Researcher: How can an antibody grip a site made largely of loops, where hydrophobic side chains mingle with acidic ones and with polar backbone? The target is a DF family (seleno)protein from an unclassified Streptomyces, possibly just one domain.

Target: MNVEVLVIPDCPHSEPAAARVRQVLTELGLDDVEVSTRVITDQVQAERTGFTGSPTLLIDGHDPFTEPGRQAGLACRVYRTPDGFSGLPSPGQLRQALTSEPSQTRGDTRTGRVHEGKHGP

Starting antibody Fv: VH: QVQLQESGAELVRPGASVKLSCKASGYTFTIYFMNWVKQRPGQGLEWIGNIYPKNGSTNYNQKFKDKATLTVDKSSNTAYIQLSSPTSEDSAVYYCTRGAEVFAYWGQGTTLTVSA VL: DIQLTQSPALMSASPGEKVTMTCSASSSIVFLYWYQQKPRSSPKPWIYLPSFHVSGVPARFSGSGSGTSYSLTISSMEAEDAATYYCQQGNSLPRTFGGGTKLELK

Folding the sequences together gives this model.
């Protein structure tokens, strides 16, 4: 599993996104998962990476929080969480996202057993 | 403490290229976007574009892409805007401002007057 | 480009009056920012939407709205509130501003 955190600086709702992701990975016993941070600097890069606002989380290149109608672009992002709007997904949302994406595994081509999110690798 | 110090007022003739400067202090210059904003009396505020100093990447408002060139000098923590072929419509106050989406820190503004 | 239309362009209020001004977007947006500008000064960030606390802004100022319709409200006008207010969208490039609402003390 590879986790990228795509960001722009100075978002007013920003919190340390990479730090929260690493903390959740530690709680899940996934301390060996690499978390990288990348600054998105122009519109072309935003479109190429699927960056729909800061922060964007990519798990093996996929954004688990995709929303219809959001466009790629240099903007801050708002997440709907159980506690209201936030600049980051909640820890619970992150746990679910980090444990619920097994269907795109690189080492196993079987895809017929994907049914629910559960704690992951 | 973040400070953005802009160059002094400029009076130029039409067609004479001009370069305005913005010296930044109080933060790590290379890892925050610097923007330029134009303000004409009665026409409000227009975003010209921005630059990410670490790698020089720019984003321009299409309206200004043939008028303005944004550059930086990382060694002096200074951002620049160069205006090509100025006309009376380029007479305005030009602000540098730090921010990507919202502009939290502003310079004091530079008045550019393009003489007839 | 997302166009922002502010209304009214000019208004007056006496001390103690409630003030409301509007900003309409040409398409749906999520982030809208308000700036206060006094004469001979640069704009100052004032209200961030969705709600985010901006240090030093008096509690009598509030913002509301979503989608294409936004407002800034002063619950009780004070003399120091006389200024021009601009809205700005952060949803896309280019960043765009409204034309401004000039608020004068009556």
């Amino acid at each position: 599993m590879n986790v990228e955190v795509l960001v722009i600086p100075d978002c007013p709702h920003s919190e340390p996104a990479a730090a929260r992701v690493r903390q959740v990975l530690t709680e899940l016993g996934l301390d060996d998962v690499e978390v990288s941070t990348r600054v998105i600097t122009d519109q072309v890069q935003a479109e190429r990476t699927g960056f729909t606002g800061s922060p964007t989380l990519l798990i093996d290149g996929h954004d688990p929080f995709t929303e219809p109608g959001r466009q790629a672009g240099l903007a801050c992002r708002v997440y709907r969480t159980p506690d209201g709007f936030s600049g980051l997904p909640s820890p619970g949302q992150l746990r679910q996202a980090l444990t619920s994406e097994p269907s795109q595994t690189r080492g196993d081509t079987r895809t017929g057993r994907v049914h629910e999110g559960k704690h992951g690798p | 403490q973040v400070q953005l110090q802009e160059s002094g007022a400029e009076l130029v003739r039409p067609g004479a290229s001009v370069k305005l400067s913005c010296k930044a202090s109080g933060y790590t210059f290379t890892i925050y976007f610097m923007n330029w904003v134009k303000q004409r009396p009665g026409q409000g505020l227009e975003w010209i574009g921005n630059i990410y100093p670490k790698n020089g990447s720019t984003n321009y408002n299409q309206k200004f892409k043939d008028k303005a060139t944004l550059t930086v000098d990382k060694s002096s923590n200074t951002a620049y805007i160069q205006l090509s072929s100025p006309t009376s419509e380029d007479s305005a106050v030009y602000y540098c401002t730090r921010g990507a989406e919202v502009f939290a820190y502003w310079g004091q503004g530079t008045t550019l007057t393009v003489s007839a | 480009d997302i166009q922002l239309t502010q209304s009214p362009a000019l208004m007056s209020a006496s001390p103690g009056e409630k003030v409301t001004m509007t900003c309409s977007a040409s398409s749906s947006i999520v982030f809208l920012y308000w700036y206060q500008q006094k004469p001979r000064s640069s704009p100052k960030p004032w209200i961030y939407l969705p709600s985010f606390h901006v240090s030093g802004v008096p509690a009598r100022f509030s913002g509301s709205g979503s989608g294409t319709s936004y407002s800034l409200t002063i619950s009780s006008m004070e003399a120091e509130d006389a200024a021009t207010y601009y809205c700005q969208q952060g949803n896309s490039l280019p960043r765009t501003f409204g034309g401004g609402t000039k608020l004068e003390l009556k």

Modeller: It has to cover the greasy parts while satisfying the polar groups it buries. All structures here, and all verdicts on binding, are computed rather than measured. H: and L: mark the binder's heavy and light chains, each numbered sequentially; unprefixed residues are the target's. Each candidate is compared with the reference, the best design so far.

Researcher: Will H:Asn55 to Asp with L:Phe52 to Ala let the binder engage more strongly?

Modeller: No, far less strongly, by prediction. L:Phe52 rests against Pro12 and His13, while H:Asn55 has no stable contact. The candidate yields no reliable pose, so I can't assign the damage to either mutation.

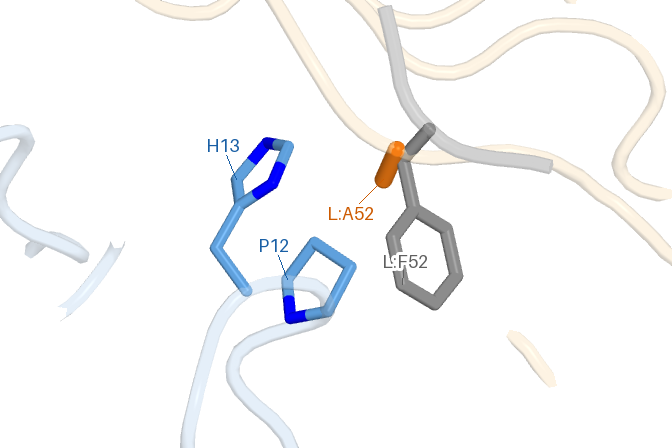
L:Phe52 to Ala, overlaid on the reference pose near Pro12 and His13, with old side chains gray, new ones orange and the target blue. In every panel, a dashed line is a polar contact in that particular model; the text goes by what most predictions agree on, which may be fewer bonds.

Researcher: Describe the binding consequence of H:Ile31 to Val with H:Tyr52 to Arg.

Modeller: A steep predicted decline. H:Ile31 only grazes Pro9, and H:Tyr52 grazes Thr41. Such faint contacts don't explain why the candidate has no convincing placement.

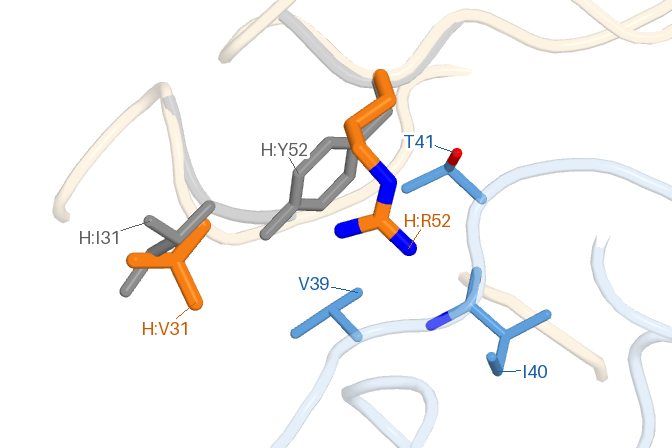
H:Tyr52 to Arg and H:Ile31 to Val, overlaid on the reference pose near Val39, Ile40 and Thr41.

Researcher: With H:Ser57 to His and L:Arg95 to Ser, does the binder hold on any differently?

Modeller: Yes, it is predicted to lose much of its hold. No dependable pose emerges, although neither original residue touches the target consistently. The contacts offer no reason.

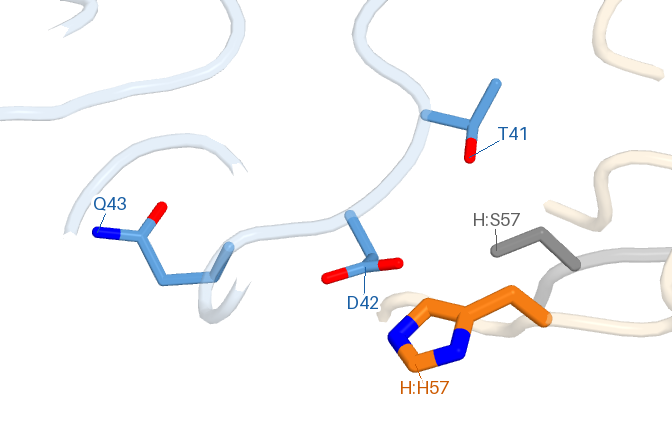
H:Ser57 to His, shown with Thr41, Asp42 and Gln43.

Researcher: H:Arg98 to Glu with L:Leu93 to Trp: good idea or bad?

Modeller: Bad; predicted binding drops sharply, with no trustworthy pose. H:Arg98 forms a salt bridge with Asp10, and Glu would put like charges together. That is a plausible cause, though the bulky Trp, replacing a Leu without regular contact, could contribute.

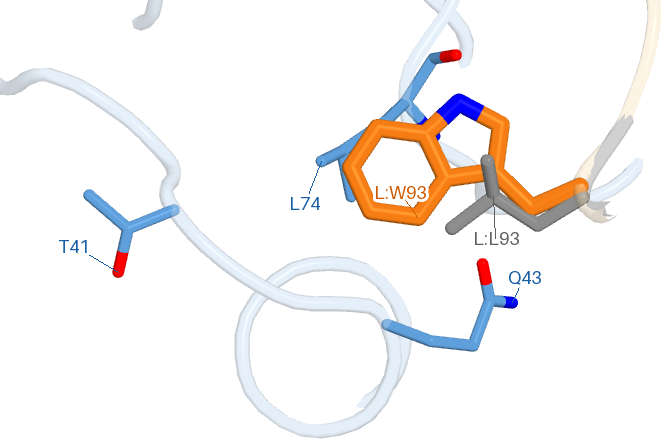
L:Leu93 to Trp, overlaid on the reference pose near Thr41, Gln43 and Leu74.

Researcher: Suppose I introduce H:Tyr52 to His and H:Glu101 to Lys. What happens?

Modeller: Computed binding decreases greatly, and the placement is again uncertain. H:Glu101, in CDR-H3, lies against Cys76 and hydrogen bonds to its backbone. Lys reverses that charge, but the smaller ring at H:52 may also matter.

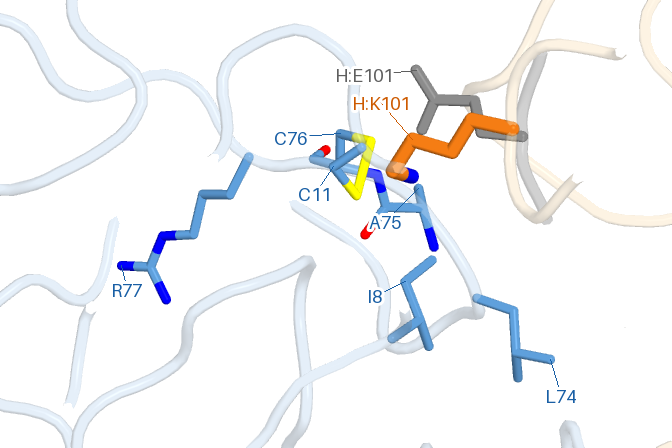
H:Glu101 to Lys, overlaid on the reference pose near Ile8, Cys11 and Leu74 through Arg77.

Researcher: Briefly: H:Ala104 to Lys with L:Phe52 to Ala, and binding?

Modeller: The pair improves predicted binding, so this becomes the reference. Neither residue at H:104 makes a lasting contact, and L:Ala52 only brushes Pro12 and His13, where Phe packed. The binder shifts position, but these contacts don't explain the gain. L:Ala52 also appeared in a losing candidate, so its context evidently matters.

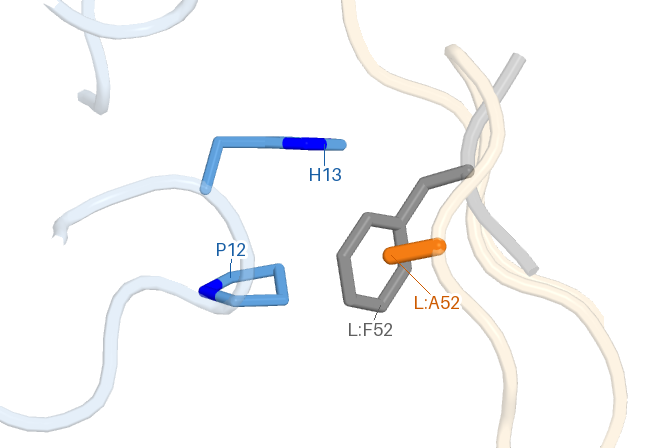
L:Phe52 to Ala beside Pro12 and His13.

Researcher: Will H:Tyr52 to Leu with H:Ala100 to His strengthen engagement?

Modeller: No, it is modelled as weaker. In this reference, H:Tyr52 sits against Val39 and Thr41; Leu hardly reaches Thr41. H:His100 contacts Ile8, just as Ala does. As the pose moves, H:Lys54 gains bonds to Thr41 and Asp42, but H:Phe33 leaves Pro9 and Thr41, and H:Ser57 loses its hydrogen bond to Asp42. Removing the Tyr ring may be the costly part.

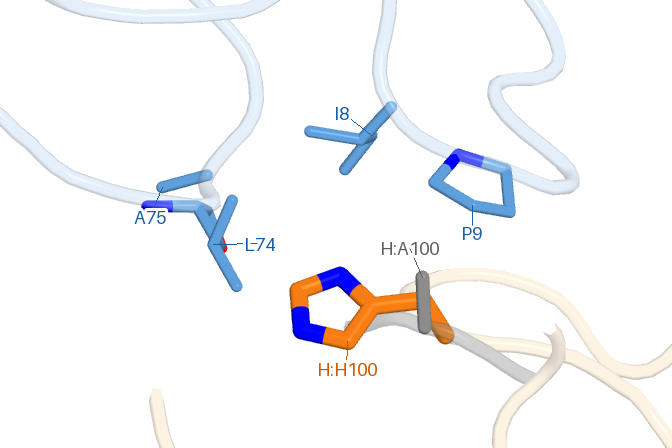
H:Ala100 to His beside Ile8, Pro9, Leu74 and Ala75.

Researcher: What is the consequence of H:Ile31 to Val with H:Asn59 to Leu?

Modeller: A large computed decline. Val skims Pro9 much as Ile does. H:Asn59, however, hydrogen bonds to the backbone of Thr41 and Gln43 and leans on Asp42. Leu has no amide to make those bonds and loses contact, which probably hurts. The binder also shifts, drawing H:Tyr32 off Pro9 and H:Tyr52 off Val39.

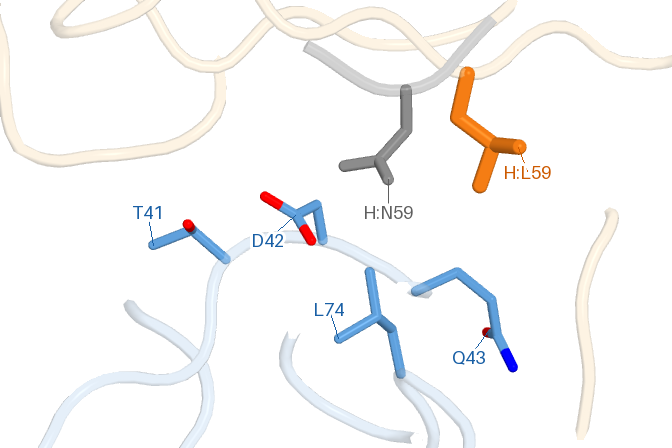
H:Asn59 to Leu beside Thr41, Asp42, Gln43 and Leu74.

Researcher: Do H:Phe33 to Ala and L:Phe31 to Met alter the binder's hold?

Modeller: Yes, the predicted hold is far weaker, with no credible pose. H:Phe33 covers Pro9, Thr41 and Leu74, while L:Phe31 covers His13, Cys76, Arg77 and Val78. Tiny Ala and flexible Met presumably can't replace those broad, rigid rings, though their separate costs are unknown.

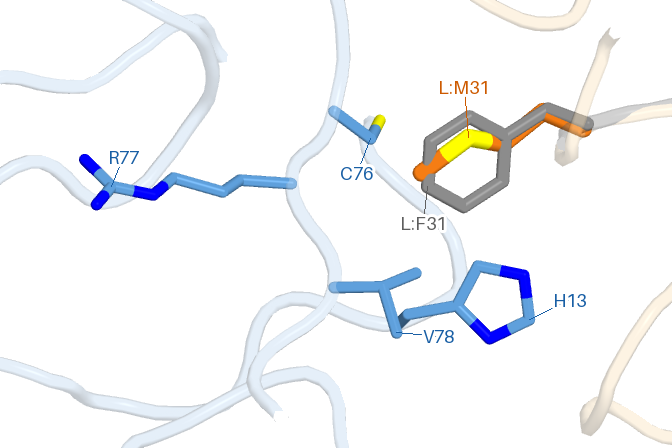
L:Phe31 to Met, overlaid on the reference pose near His13, Cys76, Arg77 and Val78.

Researcher: H:Glu101 to Ser with L:Ala52 to Leu: good idea or bad?

Modeller: Good; predicted affinity rises, and the reference takes both mutations. L:Leu52 restores packing against Pro12 and His13, plausibly because its branched hydrocarbon suits their rings. H:Ser101 gives up Glu's packing on Ala75 and Cys76 and its hydrogen bond to the Cys76 backbone, only grazing Asp10 and Cys76. The pose adjusts, and H:Tyr52 leaves Val39 to meet Leu74 and hydrogen bond to the Thr41 backbone. Either mutation could drive the gain.

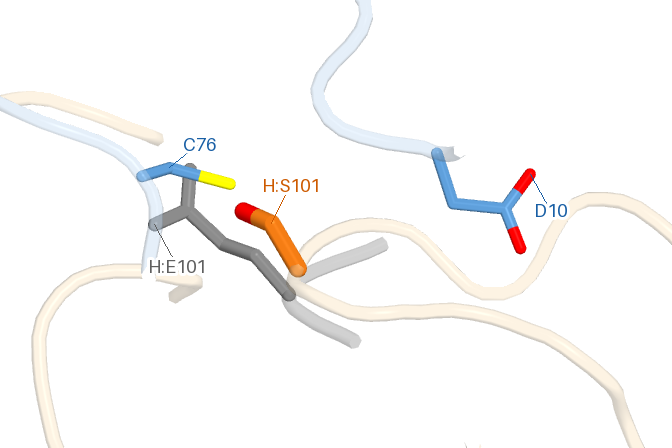
H:Glu101 to Ser near Asp10 and Cys76, with the earlier binder overlaid on the candidate's pose.

Researcher: Suppose I introduce H:Asn55 to Asp and H:Ala100 to His. What happens?

Modeller: Computed binding increases, making this the reference. H:55 stays without stable contact. H:Ala100 touches just Asp10, whereas His nestles among Ile8, Asp10, Ala75 and Cys76 and hydrogen bonds to the Leu74 backbone. A ring that both fills space and bonds is the likely benefit. It lacked that reach alongside H:Leu52 in the earlier background, so it seems to need the right surroundings.

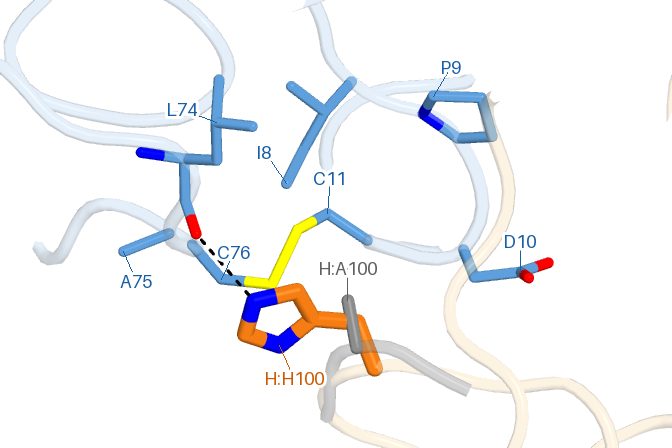
H:Ala100 to His among Ile8 through Cys11 and Leu74 through Cys76.

Researcher: Briefly: H:Tyr52 to Phe with L:Asn91 to Lys, and binding?

Modeller: The pair impairs predicted binding. Phe keeps contact with Leu74 but loses Thr41, including the backbone hydrogen bond, which suggests the Tyr hydroxyl matters. L:Lys91 also loses Asn's slight touch on Val78. A new hydrogen bond from H:Ser101 to the Asp10 backbone doesn't compensate.

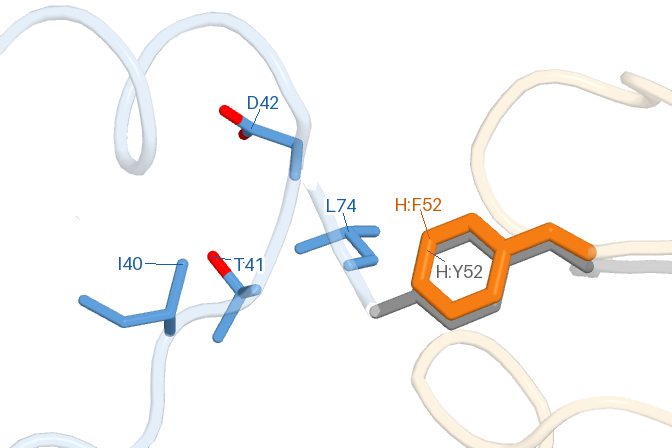
H:Tyr52 to Phe beside Ile40, Thr41, Asp42 and Leu74.

Researcher: Will H:Lys54 to Leu with H:His100 to Phe make engagement stronger?

Modeller: No, weaker by prediction. H:Lys54 hydrogen bonds to Thr41 and forms a salt bridge with Asp42; Leu merely brushes Thr41. H:Phe100 keeps the packing of His and adds Cys11, but can't make its hydrogen bond to Leu74. Both mutations trade polar bonds for hydrophobic surface, apparently a poor exchange, even though H:Lys104 gains a salt bridge with Glu15.

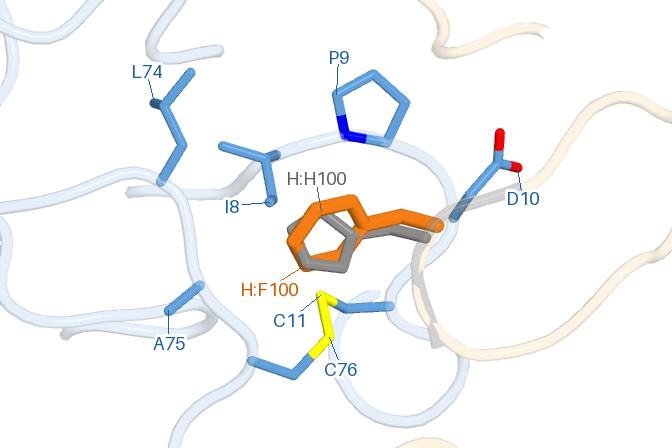
H:His100 to Phe among Ile8 through Cys11 and Leu74 through Cys76.

Researcher: And the consequence of L:Tyr48 to Trp with L:Pro50 to Leu?

Modeller: A predicted decline. L:Tyr48, a framework residue, presses on Pro12, and Trp loses that contact, perhaps being too wide. L:Leu50 meets His13 as Pro does. Nearby, L:Phe31 gains Cys76 while L:Val30 slips off Val78.

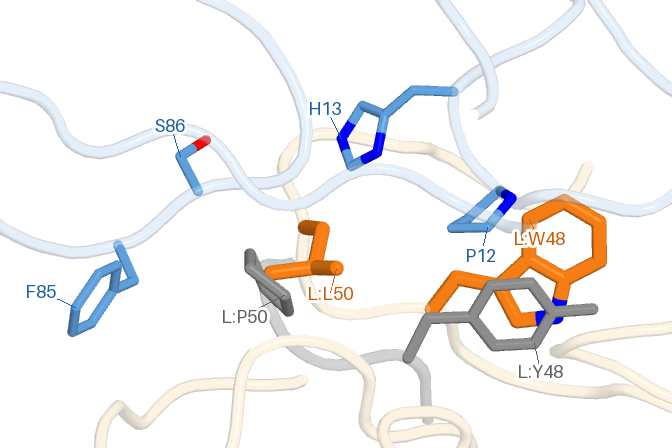
L:Pro50 to Leu and L:Tyr48 to Trp near Pro12, His13, Phe85 and Ser86.

Researcher: Which design comes out best overall?

Modeller: The one carrying H:Asn55 to Asp, H:Ala100 to His, H:Glu101 to Ser, H:Ala104 to Lys and L:Phe52 to Leu. It is predicted to bind far better than the start, with a confidently modelled interface.

Final design: VH: QVQLQESGAELVRPGASVKLSCKASGYTFTIYFMNWVKQRPGQGLEWIGNIYPKDGSTNYNQKFKDKATLTVDKSSNTAYIQLSSPTSEDSAVYYCTRGHSVFKYWGQGTTLTVSA VL: DIQLTQSPALMSASPGEKVTMTCSASSSIVFLYWYQQKPRSSPKPWIYLPSLHVSGVPARFSGSGSGTSYSLTISSMEAEDAATYYCQQGNSLPRTFGGGTKLELK

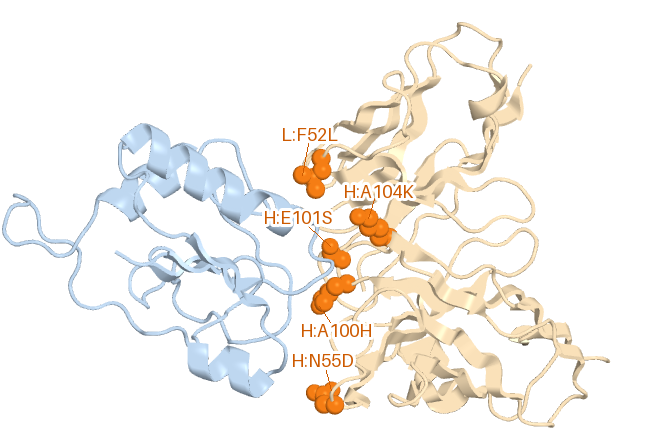
The whole final complex, with the target pale blue, the binder pale orange and side chains that differ from the start as orange spheres.

Researcher: So what does this target want from a binder?

Modeller: The predictions favor hydrophobic cover around Pro12 and His13, supplied by L:Tyr33, L:Tyr48, L:Pro50, L:Leu52 and H:Val102. They also favor keeping the aromatic rings of L:Phe31, against His13 and Val78, and H:Phe33, against Leu74.

Elsewhere they favor well-placed polar partners: positive H:Arg98 for Asp10 and H:Lys54 for Asp42, H:Tyr52 for the Thr41 backbone, and H:His100 for the Leu74 backbone. Small H:Ser101 fits beside them, bonding backbone to backbone with Asp10 in the final model.

They disfavor a negative charge facing Asp10, extra bulk at L:48, and hydrophobic replacements for hydrogen-bonding side chains. Every candidate that replaces H:Tyr52 fares worse. Since the mutations all come in pairs, and several appear in both winning and losing candidates, each preference remains an inference tied to its surroundings.